Student: The target is a bacterial diguanylate cyclase: MIVAPTPPNEEERLGALRGFDILDTPAEKAFDDLVRLALYICETPIAAVSFVDKDRQWFKSKVGWGVPETKRDISFCAHAITLPNETLIVPDASLDARFSDNPLVTGEPKIRFYAGAPLVTEDGYVLGTLCVIDHVPKELTAAQTKALEVLRNQVMRELELHRKNLELAEANKKLEQARLDLSEEDTRH

The starting binder is: MRSREYISSGELSKLVAFMEAFHAADREGGAYESQEAFERFRRATHNEELYEVFYDFYEENEARLRR

Predicted starting complex, target first:
Amino acid sequence: MIVAPTPPNEEERLGALRGFDILDTPAEKAFDDLVRLALYICETPIAAVSFVDKDRQWFKSKVGWGVPETKRDISFCAHAITLPNETLIVPDASLDARFSDNPLVTGEPKIRFYAGAPLVTEDGYVLGTLCVIDHVPKELTAAQTKALEVLRNQVMRELELHRKNLELAEANKKLEQARLDLSEEDTRH
Amino acid sequence: MRSREYISSGELSKLVAFMEAFHAADREGGAYESQEAFERFRRATHNEELYEVFYDFYEENEARLRR
Repeated sequence: MIVAPTPPNEEERLGALRGFDILDTPAEKAFDDLVRLALYICETPIAAVSFVDKDRQWFKSKVGWGVPETKRDISFCAHAITLPNETLIVPDASLDARFSDNPLVTGEPKIRFYAGAPLVTEDGYVLGTLCVIDHVPKELTAAQTKALEVLRNQVMRELELHRKNLELAEANKKLEQARLDLSEEDTRH
Repeated sequence: MRSREYISSGELSKLVAFMEAFHAADREGGAYESQEAFERFRRATHNEELYEVFYDFYEENEARLRR
């Protein structure tokens, strides 16, 4: 098993990830719908939106995957984030030197096929992937690969919308607090 | 002059409904219902890139559903 290298901009990457305030948030229909579309189009039993934190891979959305997170060192996604401009495709993980003795390949869930399209911010930071996974070796068609990447772009749109909504909520909270502070001053007089 | 960058919650729901109908028809051989769901998505979507991707998927798999 080869542990993925730490990206050279890892501190900035983690800052960008945390700036979205997405980790450990409840499930959201938009992400679940995008994951289900990836699963249906690529015809895989497993699909997910995952984020690579400092020490873990955390799943914002998943189908066919039984745990909310894994260690970063065993994740396929940690390799995918080192490739900001391409989908990481592993047709058969048992034949890949990076993964052939990975516990997720040699034990449950016995991963064979992985494709992970990177979630890239406007500033170029890679936060995680939209990925599809199978227990048998597989090749995606050109149409399936394009679909995964189009869906990845929509995951990034949803993530940016999530951040914008948080920014608006914070601005509204500050305005409401300022209004209450003025009201309290008037009451004293 | 379609917006190409955003998919609304309603558009996503219609696409999911299409894909679920497609999957169900693949088990039962009923292509009619999946075509109708896709036509509803097609009329509602403003995302040209996504439309083309899922239309191509439908075309590639149409013969499988007819059987």

All structures and binding outcomes here are computed predictions, not measurements.

What do E20Q, E49K and E60Y together do to the binder's predicted affinity?

Tutor: They lower it sharply in the prediction, leaving no reliable pose. The binder loses Glu20's salt bridge to target Arg36, reverses a charge beside target Val150, and gains bulk where Glu60 grazes target Ala143. Their effects cannot be separated. The starting design remains the parent, the best so far.

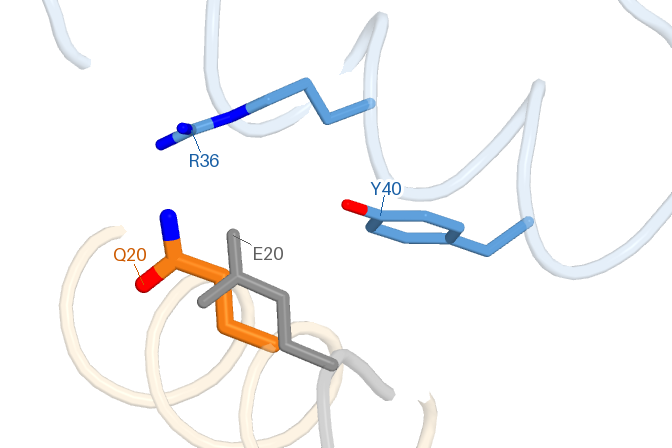
E20Q overlaid on the parent's pose near target Arg36 and Tyr40, with the old side chain gray, the new orange and target residues blue. Throughout, dashed lines are the polar contacts of just the one model drawn; some don't hold up in repeat predictions, and the text doesn't count them.

Student: Could you check whether E49L, L50Q and F54K give the target a stronger predicted partner?

Tutor: No, a much weaker one is predicted, with no dependable placement. Binder Glu49 and Leu50 lie against target Val150, and binder Phe54 against target Leu37, Ile41 and Leu151. Putting lysine into that greasy patch is plausibly costly, though any of the three could contribute.

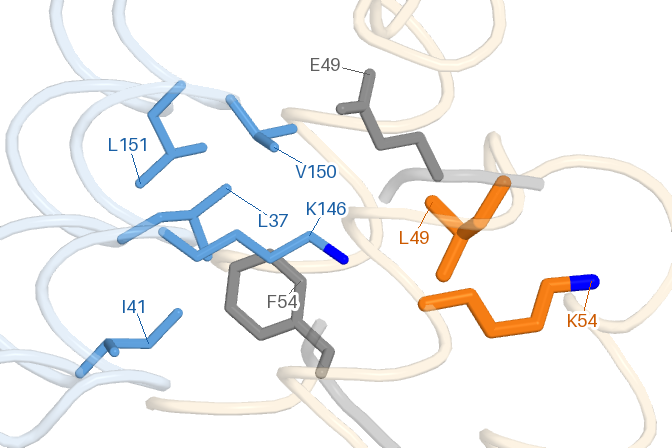
E49L and F54K overlaid on the parent's pose, with target Leu37, Ile41, Lys146, Val150 and Leu151.

Student: Might you tell me if L12V makes this a weaker binder in the model?

Tutor: Yes, it is modelled as weaker, its pose uncertain. Leu12, in the binder's first helix, touches target Ala30, Asp33 and Leu34. In this parent, the shorter valine may not reach them as well.

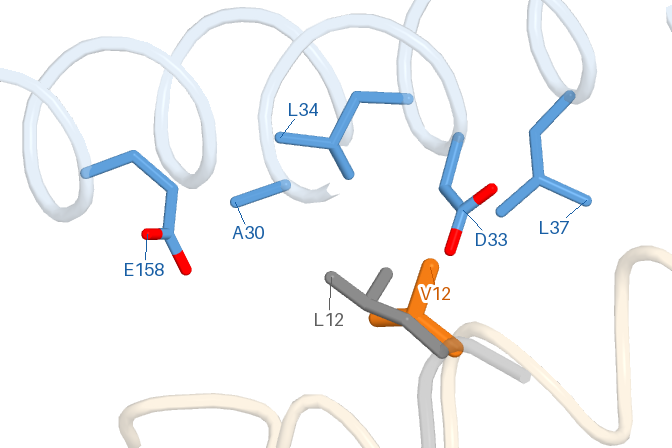
L12V with target Ala30, Asp33, Leu34, Leu37 and Glu158.

Student: Would V16R be expected to mature affinity?

Tutor: No, it severely erodes predicted affinity. Binder Val16 rests against target Asp33 and Leu37. Arginine could in principle pair with the aspartate, but no convincing pose emerges, suggesting that the long side chain fits poorly.

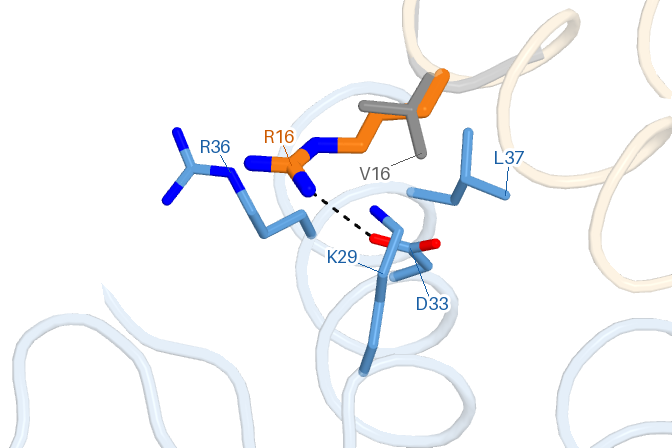
V16R with target Lys29, Asp33, Arg36 and Leu37.

Student: Would a variant with Y6H, E20A and E49K outcompete the parent?

Tutor: No, it is predicted to lose. The mutations alter binder Tyr6's contact with target Leu161, remove the acid facing target Arg36 and reverse the charge beside target Val150. Without a trustworthy pose, the cause stays unclear.

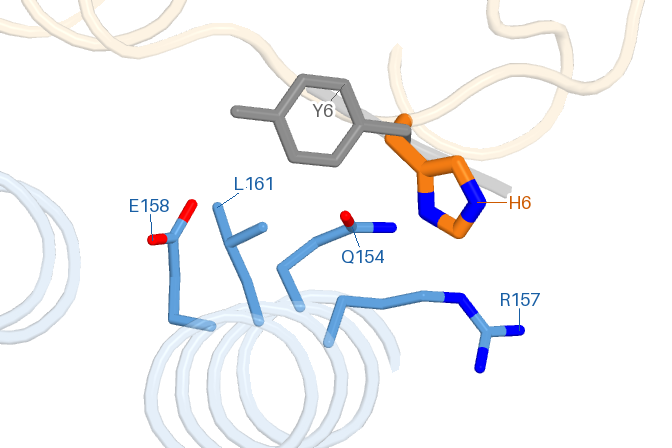
Y6H overlaid on the parent's pose, with target Gln154, Arg157, Glu158 and Leu161.

Student: What happens to modelled binding when the binder carries V16W?

Tutor: Modelled binding deteriorates greatly, and the placement becomes uncertain. Tryptophan is hydrophobic, yet fares as poorly as arginine, so the space beside target Asp33 and Leu37 probably suits a small side chain.

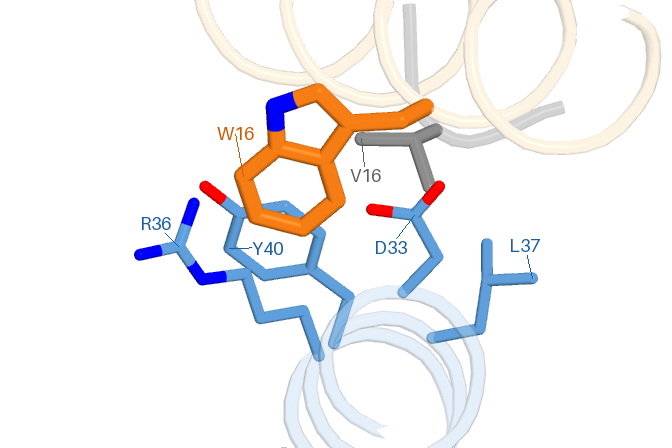
V16W with target Asp33, Arg36, Leu37 and Tyr40.

Student: What does L15F do to computed affinity?

Tutor: Computed affinity rises, and this becomes the parent. Binder Leu15 touches target Leu37, whereas phenylalanine also reaches target Ile41, plausibly covering the hydrophobic patch better. Binder Ile7, Glu52 and Glu60 gain polar contacts with target Gln154, Lys146 and Thr141, respectively. In exchange, binder Phe54 leaves target Leu37 and Ile41, and binder Leu12 leaves target Ala30.

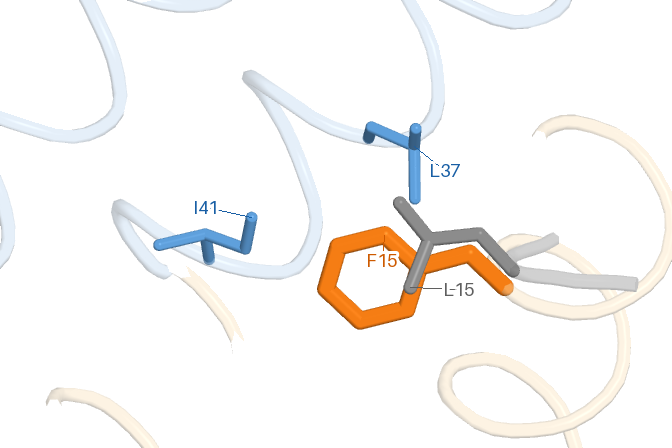
L15F with target Leu37 and Ile41.

Student: Could you check whether S8T, L12V and E20R make a stronger predicted partner?

Tutor: Yes, a much stronger one is predicted, and all three pass into the new parent. Binder Thr8, like the serine, makes no steady contact. Binder position 12 moves from target Leu34 to Asp33 and Leu37, and binder Arg20 lies against target Tyr40 without the glutamate's hydrogen bond.

The pose shifts: binder Arg2 pairs with target Glu158, binder Ile7 meets target Leu34, and binder Ser9 hydrogen-bonds to target Asp33, while hydrogen bonds to target Lys29, Gln154 and Arg157 disappear. L12V alone hurts the starting design, so its effect may depend on context. No single mutation can take the credit.

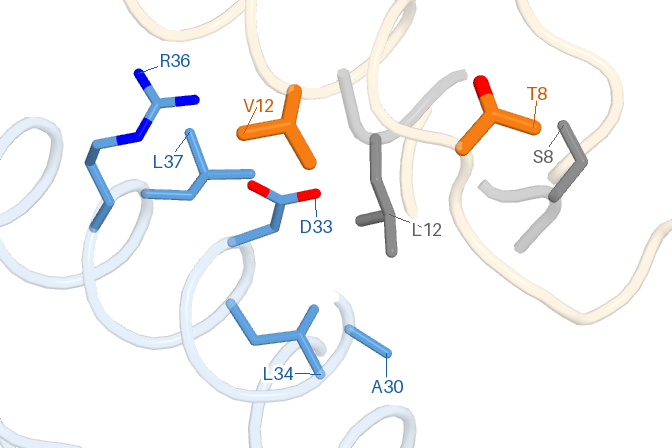
L12V and S8T with target Ala30, Asp33, Leu34, Arg36 and Leu37.

Student: I wonder whether L50F makes this a weaker binder in the model.

Tutor: Yes, it is modelled as far weaker, with no settled pose. Leu50, in the binder's third helix, only brushes target Leu37, Val150 and Leu151. Light contact apparently does not mean there is room for a rigid ring.

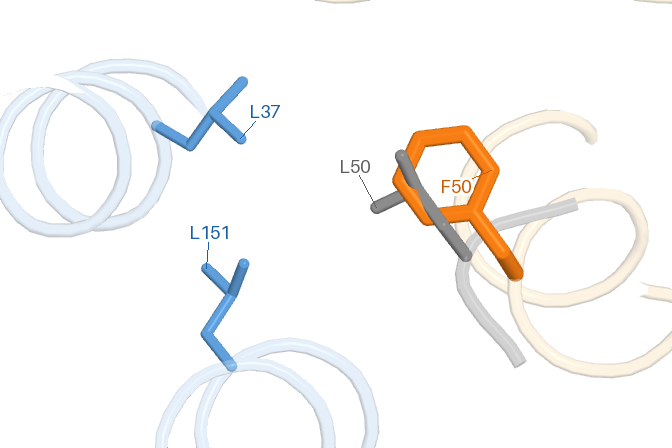
L50F with target Leu37 and Leu151.

Student: Would M19L, Y32R and L50F count as an affinity-maturing step in the prediction?

Tutor: No, predicted affinity erodes badly, and no reliable pose remains. Binder Met19 contacts target Ile41, while binder Tyr32 has no steady target contact. L50F is damaging alone, so this says little about the other two.

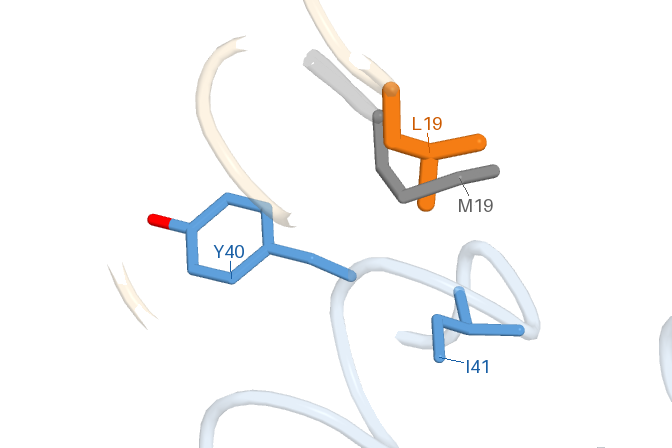
M19L overlaid on the parent's pose, with target Tyr40 and Ile41.

Student: Would the H46G variant outcompete the parent?

Tutor: No, it is expected to lose heavily, and its placement is uncertain. Binder His46 has no lasting contact with the target, so contacts do not explain this. Glycine may loosen the loop leading into the third helix.

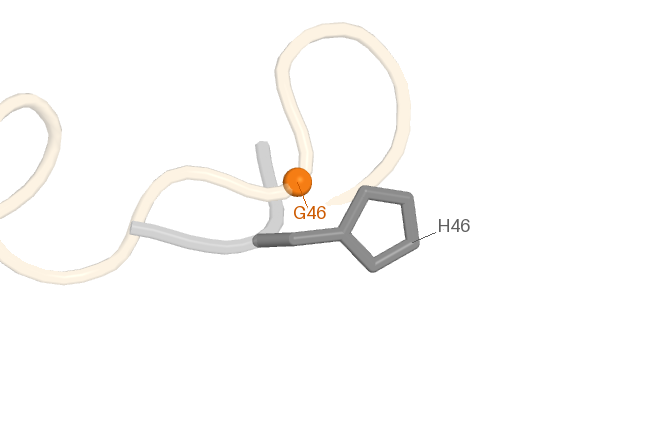
H46G, with no target residue close enough to draw.

Student: What happens to predicted binding with R27E, L50Y and F57M?

Tutor: Predicted binding deteriorates steeply, without a credible pose. Binder Arg27 forms a salt bridge with target Glu43, which glutamate would likely repel. Binder Phe57 loses the ring lying against target Ile41, Ala143 and Gln144, and binder position 50 again becomes aromatic. Each could contribute.

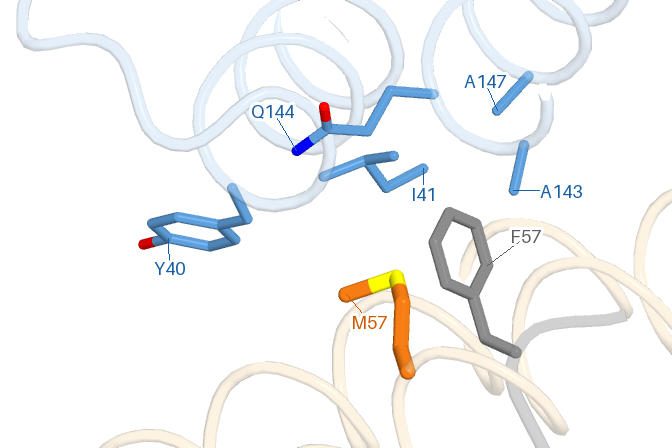
F57M with target Tyr40, Ile41, Ala143, Gln144 and Ala147.

Student: What does R27D do to computed affinity?

Tutor: It lowers computed affinity greatly. The bridge to target Glu43 disappears, and binder Asp27 makes no steady contact, suggesting that the positive charge matters. Binder Arg2 and Ile7 also lose target Glu158 and Leu34, although binder Arg20 gains a hydrogen bond to target Tyr40.

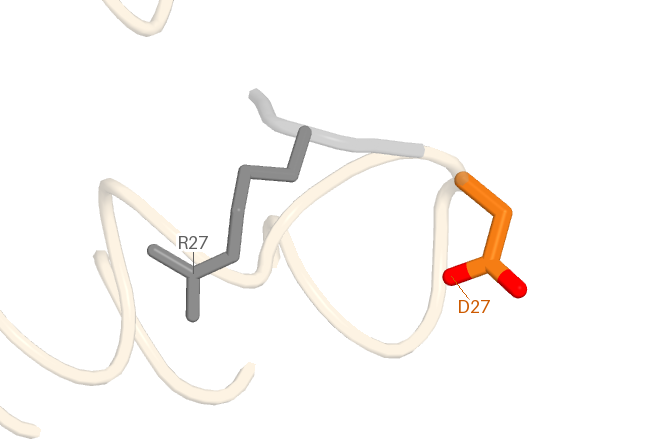
R27D with the parent overlaid on the new pose and no target residue near enough to draw.

Student: Could you check whether Y51S gives the target a stronger modelled partner?

Tutor: No, a far weaker one is predicted. Neither side chain steadily touches the target. Binder Tyr6 loses target Glu158 and binder Met19 gains target Tyr40, which hardly explains the drop. The tyrosine may support the binder's own fold.

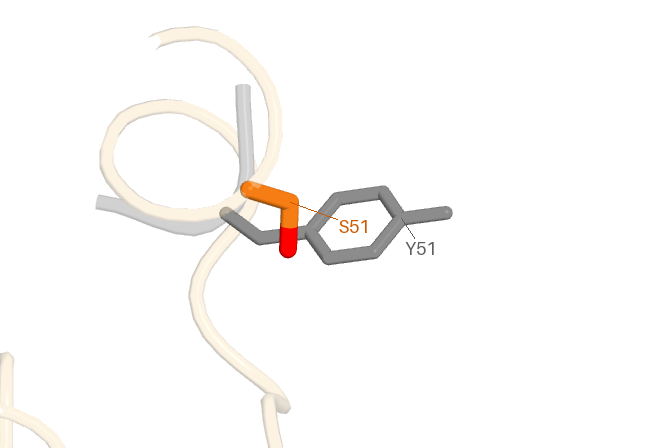
Y51S, with no target residue within drawing range.

Student: Might R2E, V16F and R20I make this a weaker binder in the prediction?

Tutor: Yes, it is predicted to be much weaker, with no clear pose. Binder position 2 now offers an acid to target Glu158, and binder Arg20 is replaced beside target Tyr40. Binder Val16, against target Leu37 and Tyr40, grows larger again, which fits the crowding idea without isolating it.

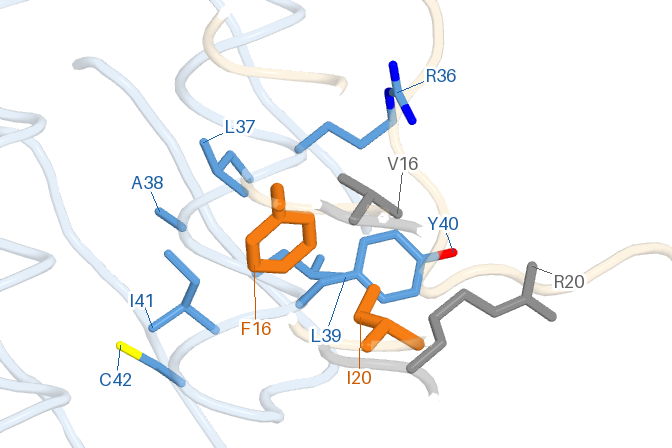
V16F and R20I overlaid on the parent's pose, with target Arg36 through Cys42.

Student: Would N47S be expected to mature affinity?

Tutor: No, predicted affinity erodes sharply. Both side chains only graze target Gln154, but binder Arg2, Ser9 and His23 lose polar contacts with target Glu158, Asp33 and the Ile41 backbone, respectively. Binder Arg20 gains a hydrogen bond to target Tyr40. Perhaps the asparagine shapes a loop that aligns the helices.

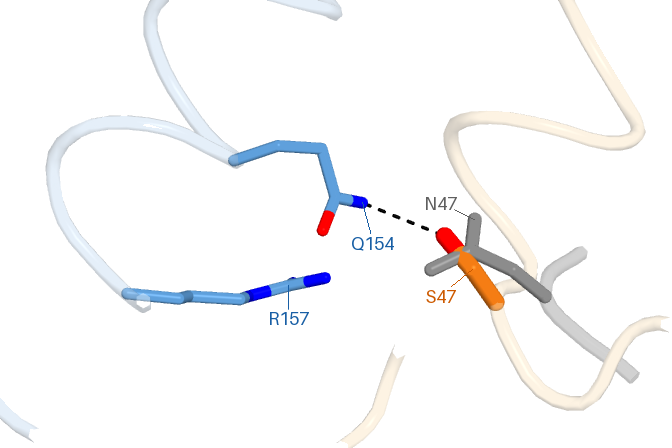
N47S with target Gln154 and Arg157.

Student: Which design is best overall?

Tutor: The one carrying S8T, L12V, L15F and E20R. It has a confidently modelled interface and is predicted to bind far better than the start: MRSREYITSGEVSKFVAFMRAFHAADREGGAYESQEAFERFRRATHNEELYEVFYDFYEENEARLRR

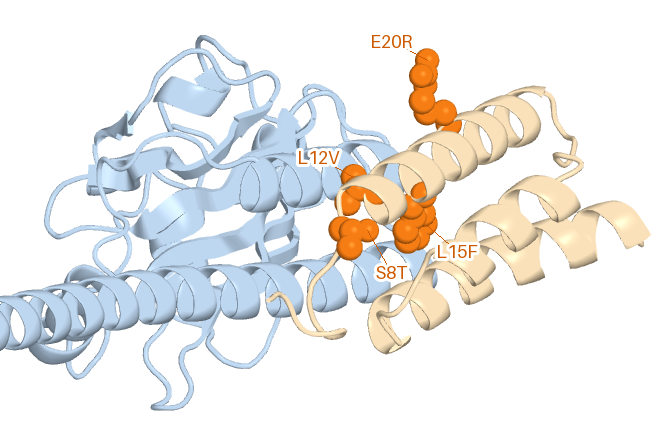
The final complex, with the target pale blue, the binder pale orange and the mutated side chains as orange spheres.

Student: What does this target want from a binder?

Tutor: The predictions favor hydrophobic cover for target Leu37, Tyr40 and Ile41, with an aromatic ring at binder position 15, a compact Val16, and Val12 and Met19 alongside. Binder Val53 and Phe57 extend that cover to the target helix bearing Ala143, Ala147 and Val150, while binder Tyr6 and Ile7 reach target Leu161 and Leu34.

Around this core, they favor complementary charges, most clearly binder Arg27 against target Glu43. Binder Arg2, Glu49 and Asp56 also pair with target Glu158, Arg157 and Lys146, and binder Ser9 and His23 add hydrogen bonds.

They disfavor bulk at binder position 16, aromatic rings at 50 and acids at 27. They also favor keeping binder His46, Asn47 and Tyr51, whose tested replacements are costly despite little or no contact with the target.